# Tuning an antibody against a Bacteroidota sorting domain

The surface covered by this antibody Fv centered on a short loop of valine, leucine, glycine, glutamate and lysine. Around it lay strands rich in aromatic residues and lysines, and a second loop bearing tyrosines and a proline. The target was a secretion system C-terminal sorting domain-containing protein from unclassified Bacteroidota, possibly just one domain of it. All structures and effects here came from comparing computed models, not from measurement.

Target sequence: MTDPCFNYTGVEENVSGTEDFSIFPNPTNGIFLIKSNNGINEIKIYNVLGEKIYKIKDCKQMKSIEINLSYYPKGVYFVKINDNNKIYTQKILIK

Starting antibody: VH: QVQLLESGGKLVKPGGSLRLSCAASGFTLSDYSMIWIRQAPGKGLEWISYISAEFDAKIYADSLMGRFTISRDNAKNSLYLQMNSLRTEDTAVYYCARASNDDDDESPSSYRASHWGQGTLVTVSS VL: DIVMTQSPLSLPVTPGEPASISCRSSQSLQRPGGGSGLEWYLQKPGQSPQLLIYLASIRFSGVPDRFSGSGSGTDFTLKISRVEAEDAGVYYCMQTYQNTRTFGGGTKVEIK

In silico complex, binder last:
């Protein structure tokens, strides 16, 4: 998996509404977008067993990152997002 | 030194219930994912249940879902297996194991059963 | 669930000679991040199982280097380069690709 934080420039949208971040679509076919008003520095993704299956670091406070896990087994995953102030956790379903 | 000691195995009648315990020493049980594996007399190993450390997710072999419940008590540093609606085919030695991962933070995790208890025998018979 | 099939069911060996045990899965165990979700365990007579190999080919700490694992996709092999008396027991493969793990049926290694 290439490092999407290093080269990602495709979306300039801010997260709107009442949340600091959003992940969509959820459920997903494995391709999803993470948006954050505060920026994103690090993403870790875990399977339901707690095994870390994916990590990106040094995202330089990007506000939008696309993740592709379409070749991973279907099921429930946990996404942890670090914006250098707080760690957020969101459950996603890959189907 | 990591040690796991199962207890509570005994003779029970079909349809009965039994709770197995696994006492952990040498480590904090809540920091690790834990596994139950069983082995019927003269037969092979069967993975049956898993509880994750980070998400407290509970996973069961498909054939056992609904009859068995994995849990832990952090104050007692112990893992449990509650077995209900027992059947003769549940007769087995039951092992607990610690799932552990020595991989560094930069690599994907691979959890494996590195430490096993001695087992406790459950017999389900009329 | 993924079905794991081991062969042979029983393997008599002479001390000092090599041994080879096969494990086949009903679907690929290839992990997206690399490596294969397959482990090997040994249960010596009267003992609890012990881990030998994980990720198809990585020896667990303390396991002698005469044990080696190989394979990918659906076909995996455990080799013992020179069998010793203490290697007697039942060997099991287990897939770790799915969250609900499954063991193979076992291969009994007997010392002649």
């Amino acid at each position: 998996m290439t490092d999407p934080c290093f080269n990602y420039t495709g979306v300039e949208e801010n997260v709107s509404g009442t949340e600091d971040f959003s992940i969509f679509p959820n459920p997903t076919n494995g391709i999803f977008l993470i948006k954050s008003n505060n920026g994103i520095n690090e993403i870790k993704i875990y399977n339901v067993l707690g095994e870390k299956i994916y990590k990106i670091k040094d995202c330089k406070q990007m506000k939008s990152i696309e993740i592709n896990l379409s070749y991973y087994p279907k099921g429930v995953y946990f996404v942890k997002i670090n914006d250098n102030n707080k760690i957020y956790t969101q459950k996603i379903l890959i189907k | 030194q990591v040690q796991l000691l199962e207890s509570g195995g005994k003779l029970v009648k079909p349809g009965g219930s039994l709770r197995l315990s696994c006492a952990a020493s040498g480590f904090t049980l809540s920091d690790y994912s834990m596994i139950w594996i069983r082995q019927a007399p003269g037969k092979g190993l069967e993975w049956i249940s898993y509880i994750s450390a980070e998400f407290d997710a509970k996973i069961y072999a498909d054939s056992l879902m609904g009859r068995f419940t994995i849990s832990r008590d952090n104050a007692k540093n112990s893992l449990y297996l509650q077995m209900n609606s027992l059947r003769t085919e549940d007769t087995a030695v039951y092992y607990c194991a610690r799932a552990s991962n020595d991989d560094d933070d930069e690599s994907p995790s691979s959890y494996r059963a590195s430490h096993w208890g001695q087992g406790t025998l459950v017999t389900v018979s009329s | 669930d993924i079905v794991m099939t081991q062969s042979p069911l029983s393997l008599p060996v002479t001390p000092g000679e090599p041994a080879s045990i096969s494990c086949r899965s009903s679907q690929s165990l290839q992990r997206p991040g690399g490596g294969s979700g397959l482990e090997w365990y040994l249960q010596k007579p009267g003992q609890s199982p012990q881990l030998l190999i994980y990720l198809a080919s990585i020896r667990f700490s303390g396991v002698p280097d005469r044990f080696s694992g190989s394979g990918s996709g659906t076909d995996f092999t455990l080799k013992i380069s020179r069998v010793e008396a203490e290697d007697a027991g039942v060997y099991y493969c287990m897939q770790t690709y799915q969250n609900t793990r499954t063991f193979g049926g076992g291969t009994k290694v007997e010392i002649k």

Numbering runs sequentially along each chain rather than following an antibody scheme. Antibody residues are marked VH or VL, and unmarked residues belong to the target. Each step was compared with the parent sequence, the best design up to that point.

Step 1. VH Phe55 to Trp with VL Arg101 to Tyr was predicted to impair binding severely. The phenylalanine, in CDR-H2, had nestled among Tyr46, Gly50, Phe78 and Lys80, while the arginine, in CDR-L3, had formed a salt bridge with Glu51. The variant could not be placed reliably, so extra bulk, lost charge or both may have been responsible.

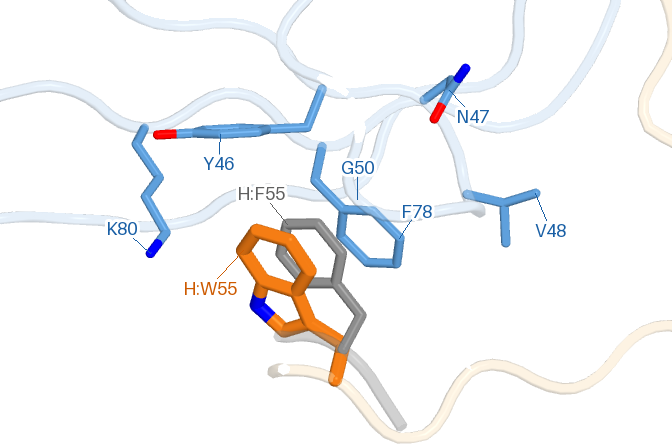
VH Phe55 to Trp, overlaid on the parent pose near Tyr46, Phe78 and Lys80, with the old side chain gray, the new one orange and target residues blue. In every panel, a dashed line is a polar contact in that particular model; the discussion ignores those that don't recur across predictions.

Step 2. Predicted affinity increased with VH Pro108 to Ile, in CDR-H3. Proline had only grazed Lys52, whereas isoleucine rested against Ile53. This hydrophobic pairing apparently outweighed the loss of VH Asp105's salt bridges to Lys44 and Lys52, and the variant became the parent sequence.

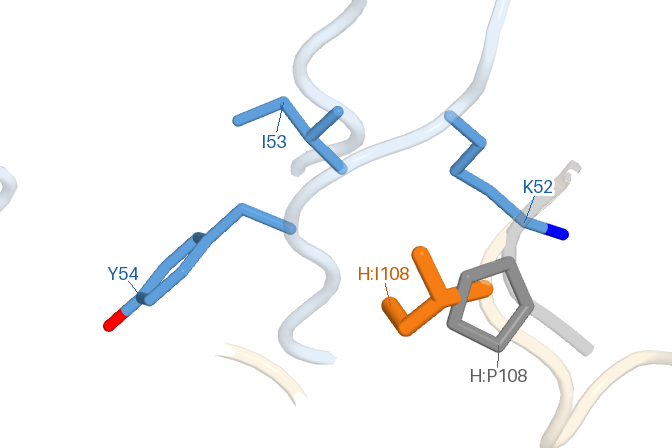
VH Pro108 to Ile beside Lys52, Ile53 and Tyr54.

Step 3. VH Ile108 to Val plus VH Ser109 to Thr was disfavored by the calculation. The serine had hydrogen-bonded to the Lys52 backbone, next to the isoleucine's contact with Ile53. Valine is one carbon shorter and may have reached Ile53 less well, but the modelled pose was too uncertain to tell.

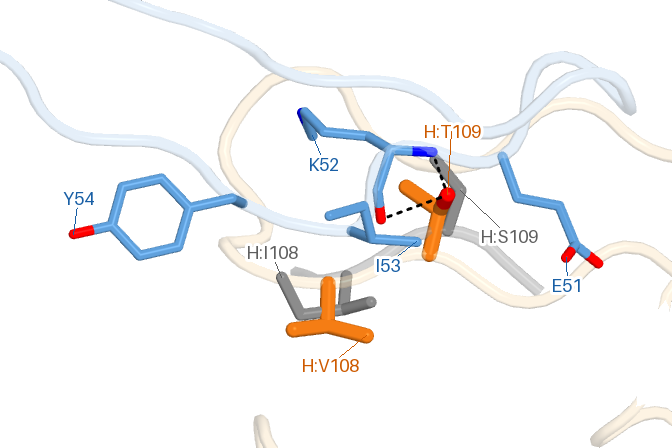
VH Ile108 to Val and VH Ser109 to Thr along Glu51 through Tyr54.

Step 4. Together, VH Glu54 to Tyr and VH Ser109 to Asn were computed to be highly unfavorable. The first removed the charge that had paired with Lys80, and the second replaced a small hydroxyl bonded to the Lys52 backbone with a longer amide. No dependable pose emerged, and neither mutation could be singled out.

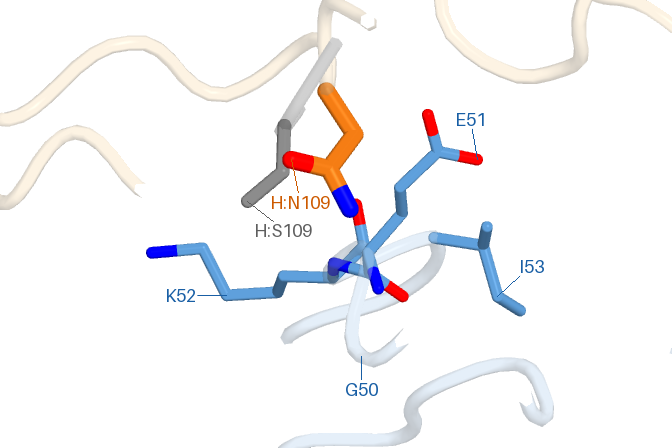
VH Ser109 to Asn, overlaid on the parent pose near Gly50 through Ile53.

Step 5. VH Ile59 to Leu and VH Tyr111 to Trp were predicted to destabilize the complex greatly. The isoleucine had leaned on Val48 and Leu49, and the tyrosine had lain over Gly50 and Glu51, hydrogen-bonding to both. Both mutations looked conservative, yet the variant's placement was uncertain, perhaps because this loop demanded a close match in shape.

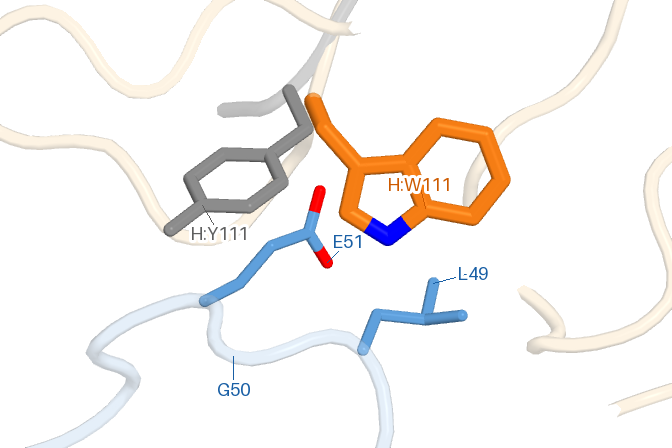
VH Tyr111 to Trp, overlaid on the parent pose near Leu49, Gly50 and Glu51.

Step 6. VH Asp105 to Tyr left predicted affinity essentially unchanged. By now the aspartate had no lasting contact with the target, and tyrosine made none either, which probably explained the indifference. The parent sequence was retained.

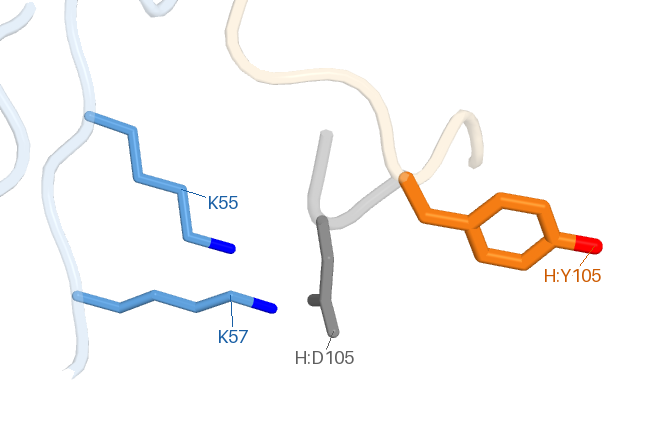
VH Asp105 to Tyr with Lys55 and Lys57.

Step 7. With VH Asp104 to Glu and VL Asn99 to Met, predicted affinity decreased sharply. The aspartate had lacked a steady partner, but the asparagine had sat against Val48 and Leu49. A longer methionine might have crowded that pair, though without a trustworthy pose this remained a guess.

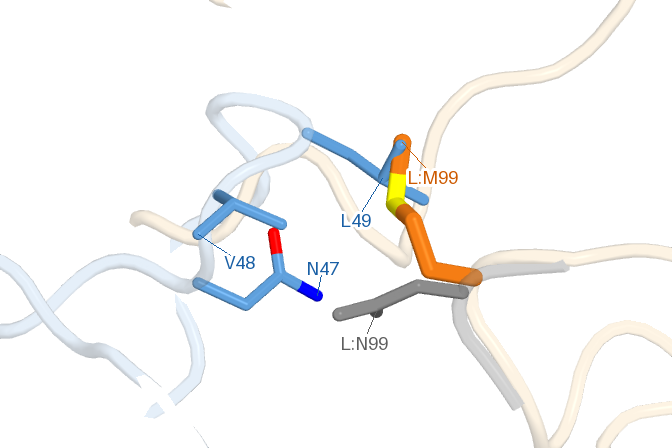
VL Asn99 to Met, overlaid on the parent pose near Asn47, Val48 and Leu49.

Step 8. VL Arg101 to Tyr, this time alone, was strongly disfavored by the calculation. Neutral tyrosine could not replace the salt bridge to Glu51, and the model found no convincing arrangement for the complex. That charge pair therefore seemed central. The mutation could also account for step 1, leaving the effect of VH Trp55 unknown.

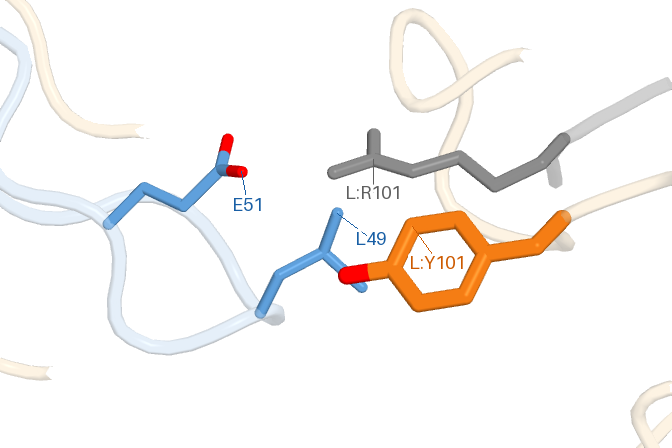
VL Arg101 to Tyr near Leu49 and Glu51.

Step 9. VH Ser109 to Thr with VH Tyr111 to Lys was predicted to improve binding. Threonine preserved both hydrogen bonds to the Lys52 backbone and added close contact with that residue, plausibly through its methyl group. Lysine still covered Gly50 and Glu51 and kept the backbone hydrogen bond to Glu51, though it lost the one to Gly50 and formed no salt bridge. VH Glu54 also let go of Lys80. Both mutations were carried forward, and threonine's presence here cast suspicion on the valine in step 3.

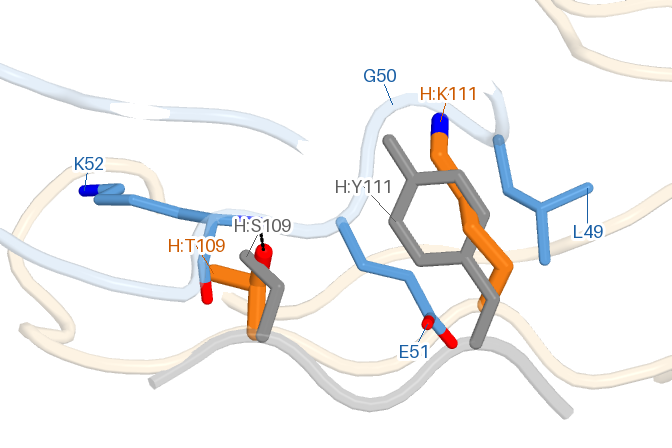
VH Tyr111 to Lys and VH Ser109 to Thr along Leu49 through Lys52.

Step 10. The calculation favored VH Ser107 to Ile combined with VH Ser110 to Val. Position 107 brushed Lys52 and Lys55 before and after, adding a faint touch of Tyr54, while position 110 only skimmed Glu51. These contacts explained little. VH Asp104 did gain a salt bridge to Lys44, so the branched side chains may have acted by reshaping CDR-H3. Both entered the parent sequence.

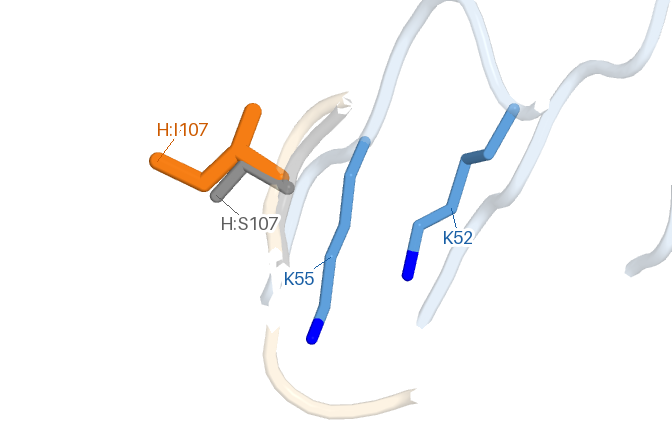
VH Ser107 to Ile near Lys52 and Lys55.

Step 11. A large decrease in predicted affinity followed VH Phe55 to Leu and VH Ala57 to Ile. The flat ring among Tyr46, Gly50, Phe78 and Lys80 gave way to a smaller aliphatic group, while the alanine touching Val48 grew much bulkier. An underfilled patch or a clash was conceivable, but the pose was too doubtful to distinguish them.

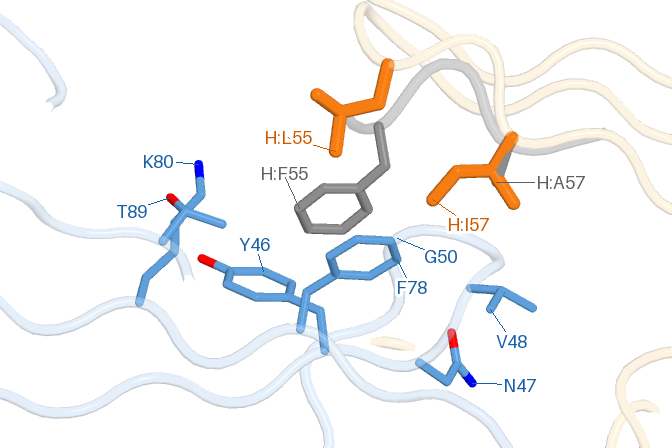
VH Phe55 to Leu and VH Ala57 to Ile, overlaid on the parent pose near Tyr46, Val48, Phe78 and Lys80.

Step 12. VH Lys111 to Ala was computed to be unfavorable. Alanine kept the contact and backbone hydrogen bond with Glu51 but no longer reached Gly50. VH Glu54 also left Gly50, and regaining its salt bridge to Lys80 did not compensate. Covering the glycine appeared to matter, something both tyrosine and lysine had managed.

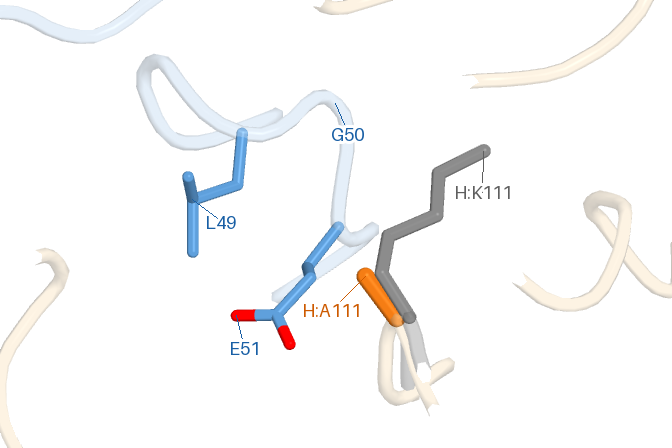
VH Lys111 to Ala near Leu49, Gly50 and Glu51.

Step 13. VH Ser33 to Gly, in CDR-H1, and VL Asn99 to Asp were predicted to impair binding. Glycine gave up a slight touch of Leu49, while aspartate stayed against Val48 and Leu49 as asparagine had. Putting a charge beside two hydrophobic residues may have been costly, although the glycine could have contributed too.

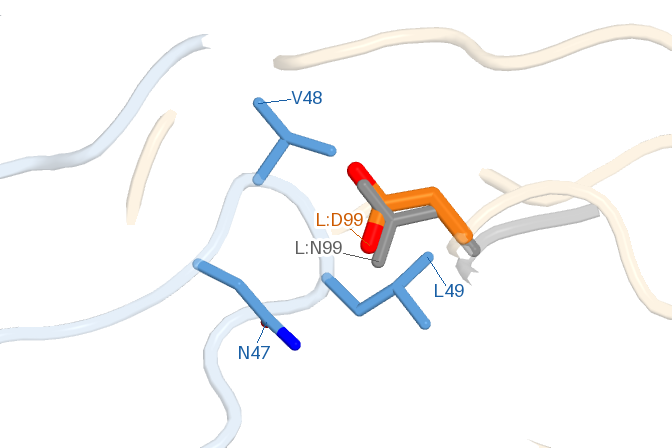
VL Asn99 to Asp beside Asn47, Val48 and Leu49.

Step 14. VH Ala57 to Ser and VL Gly33 to Asp were predicted to stabilize the complex. Serine stayed against Val48 and added a hydrogen bond to its backbone, while VH Ser52 lost one there. In CDR-L1, the glycine had been marginally near Tyr72, and aspartate held no steady contact. With one hydrogen bond traded for another, the source of the gain was unclear. Both mutations were kept.

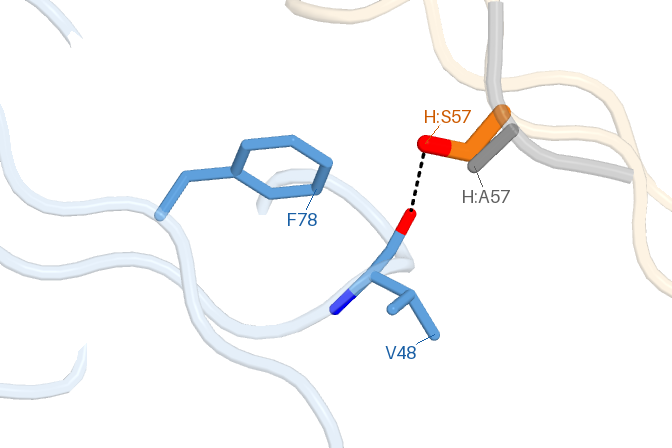
VH Ala57 to Ser near Val48 and Phe78.

Step 15. VH Ser52 to Ile with VH Ile107 to Thr was computed to be very unfavorable. Position 52 still touched Leu49, and position 107 kept its faint contacts. However, VH Tyr50 lost its hydrogen bond to the Leu49 backbone, VH Glu54 slipped off Gly50, and VH Phe55 left Lys80, despite a new salt bridge from VH Asp102 to Lys52. With the losses clustered in CDR-H2, crowding by the isoleucine seemed a likely, though unisolated, cause.

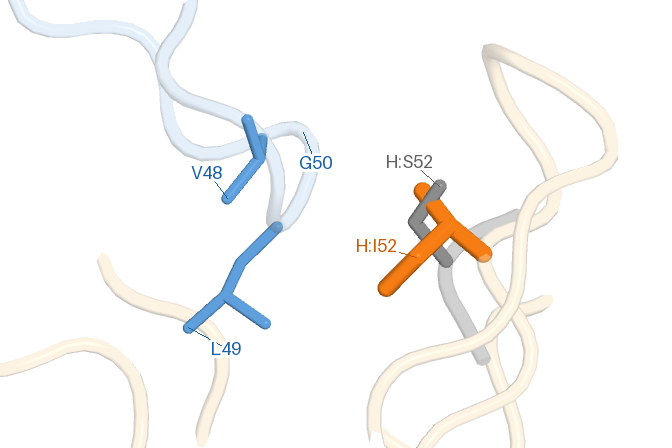
VH Ser52 to Ile near Val48, Leu49 and Gly50.

The best design came from step 14, with a confidently modelled interface and far higher predicted affinity than the start. It carried VH Ser57, Ile107, Ile108, Thr109, Val110 and Lys111, plus VL Asp33.

Final antibody: VH: QVQLLESGGKLVKPGGSLRLSCAASGFTLSDYSMIWIRQAPGKGLEWISYISAEFDSKIYADSLMGRFTISRDNAKNSLYLQMNSLRTEDTAVYYCARASNDDDDEIITVKRASHWGQGTLVTVSS VL: DIVMTQSPLSLPVTPGEPASISCRSSQSLQRPDGGSGLEWYLQKPGQSPQLLIYLASIRFSGVPDRFSGSGSGTDFTLKISRVEAEDAGVYYCMQTYQNTRTFGGGTKVEIK

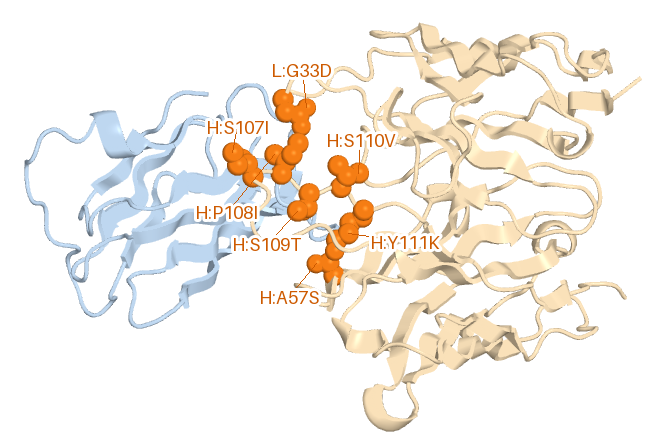
The whole final complex, with the target pale blue, the antibody pale orange and side chains that differ from the start as orange spheres.

Overall, the predictions favored a close fit around the target's Val48 to Lys52 loop. Val48 and Leu49 were enclosed by VH Tyr50, VH Ile59, small residues at VH 52 and 57, and a neutral VL Asn99. VH Phe55 supplied an aromatic ring for Tyr46 and Phe78, while VL Pro32 and VL Tyr97 covered Tyr72 and Pro73.

Along CDR-H3, the models preferred isoleucine at VH 108 for Ile53, a small hydroxyl at VH 109 for the Lys52 backbone, and enough reach at VH 111 to cover Gly50. VH Asp104 offered negative charge to Lys44 and Lys52, and VL Arg101 offered positive charge to Glu51.

The clearest predicted hazards were replacing that arginine and trimming VH 111 to alanine. Paired mutations also warned, less decisively, against adding bulk or negative charge beside Val48 and Leu49.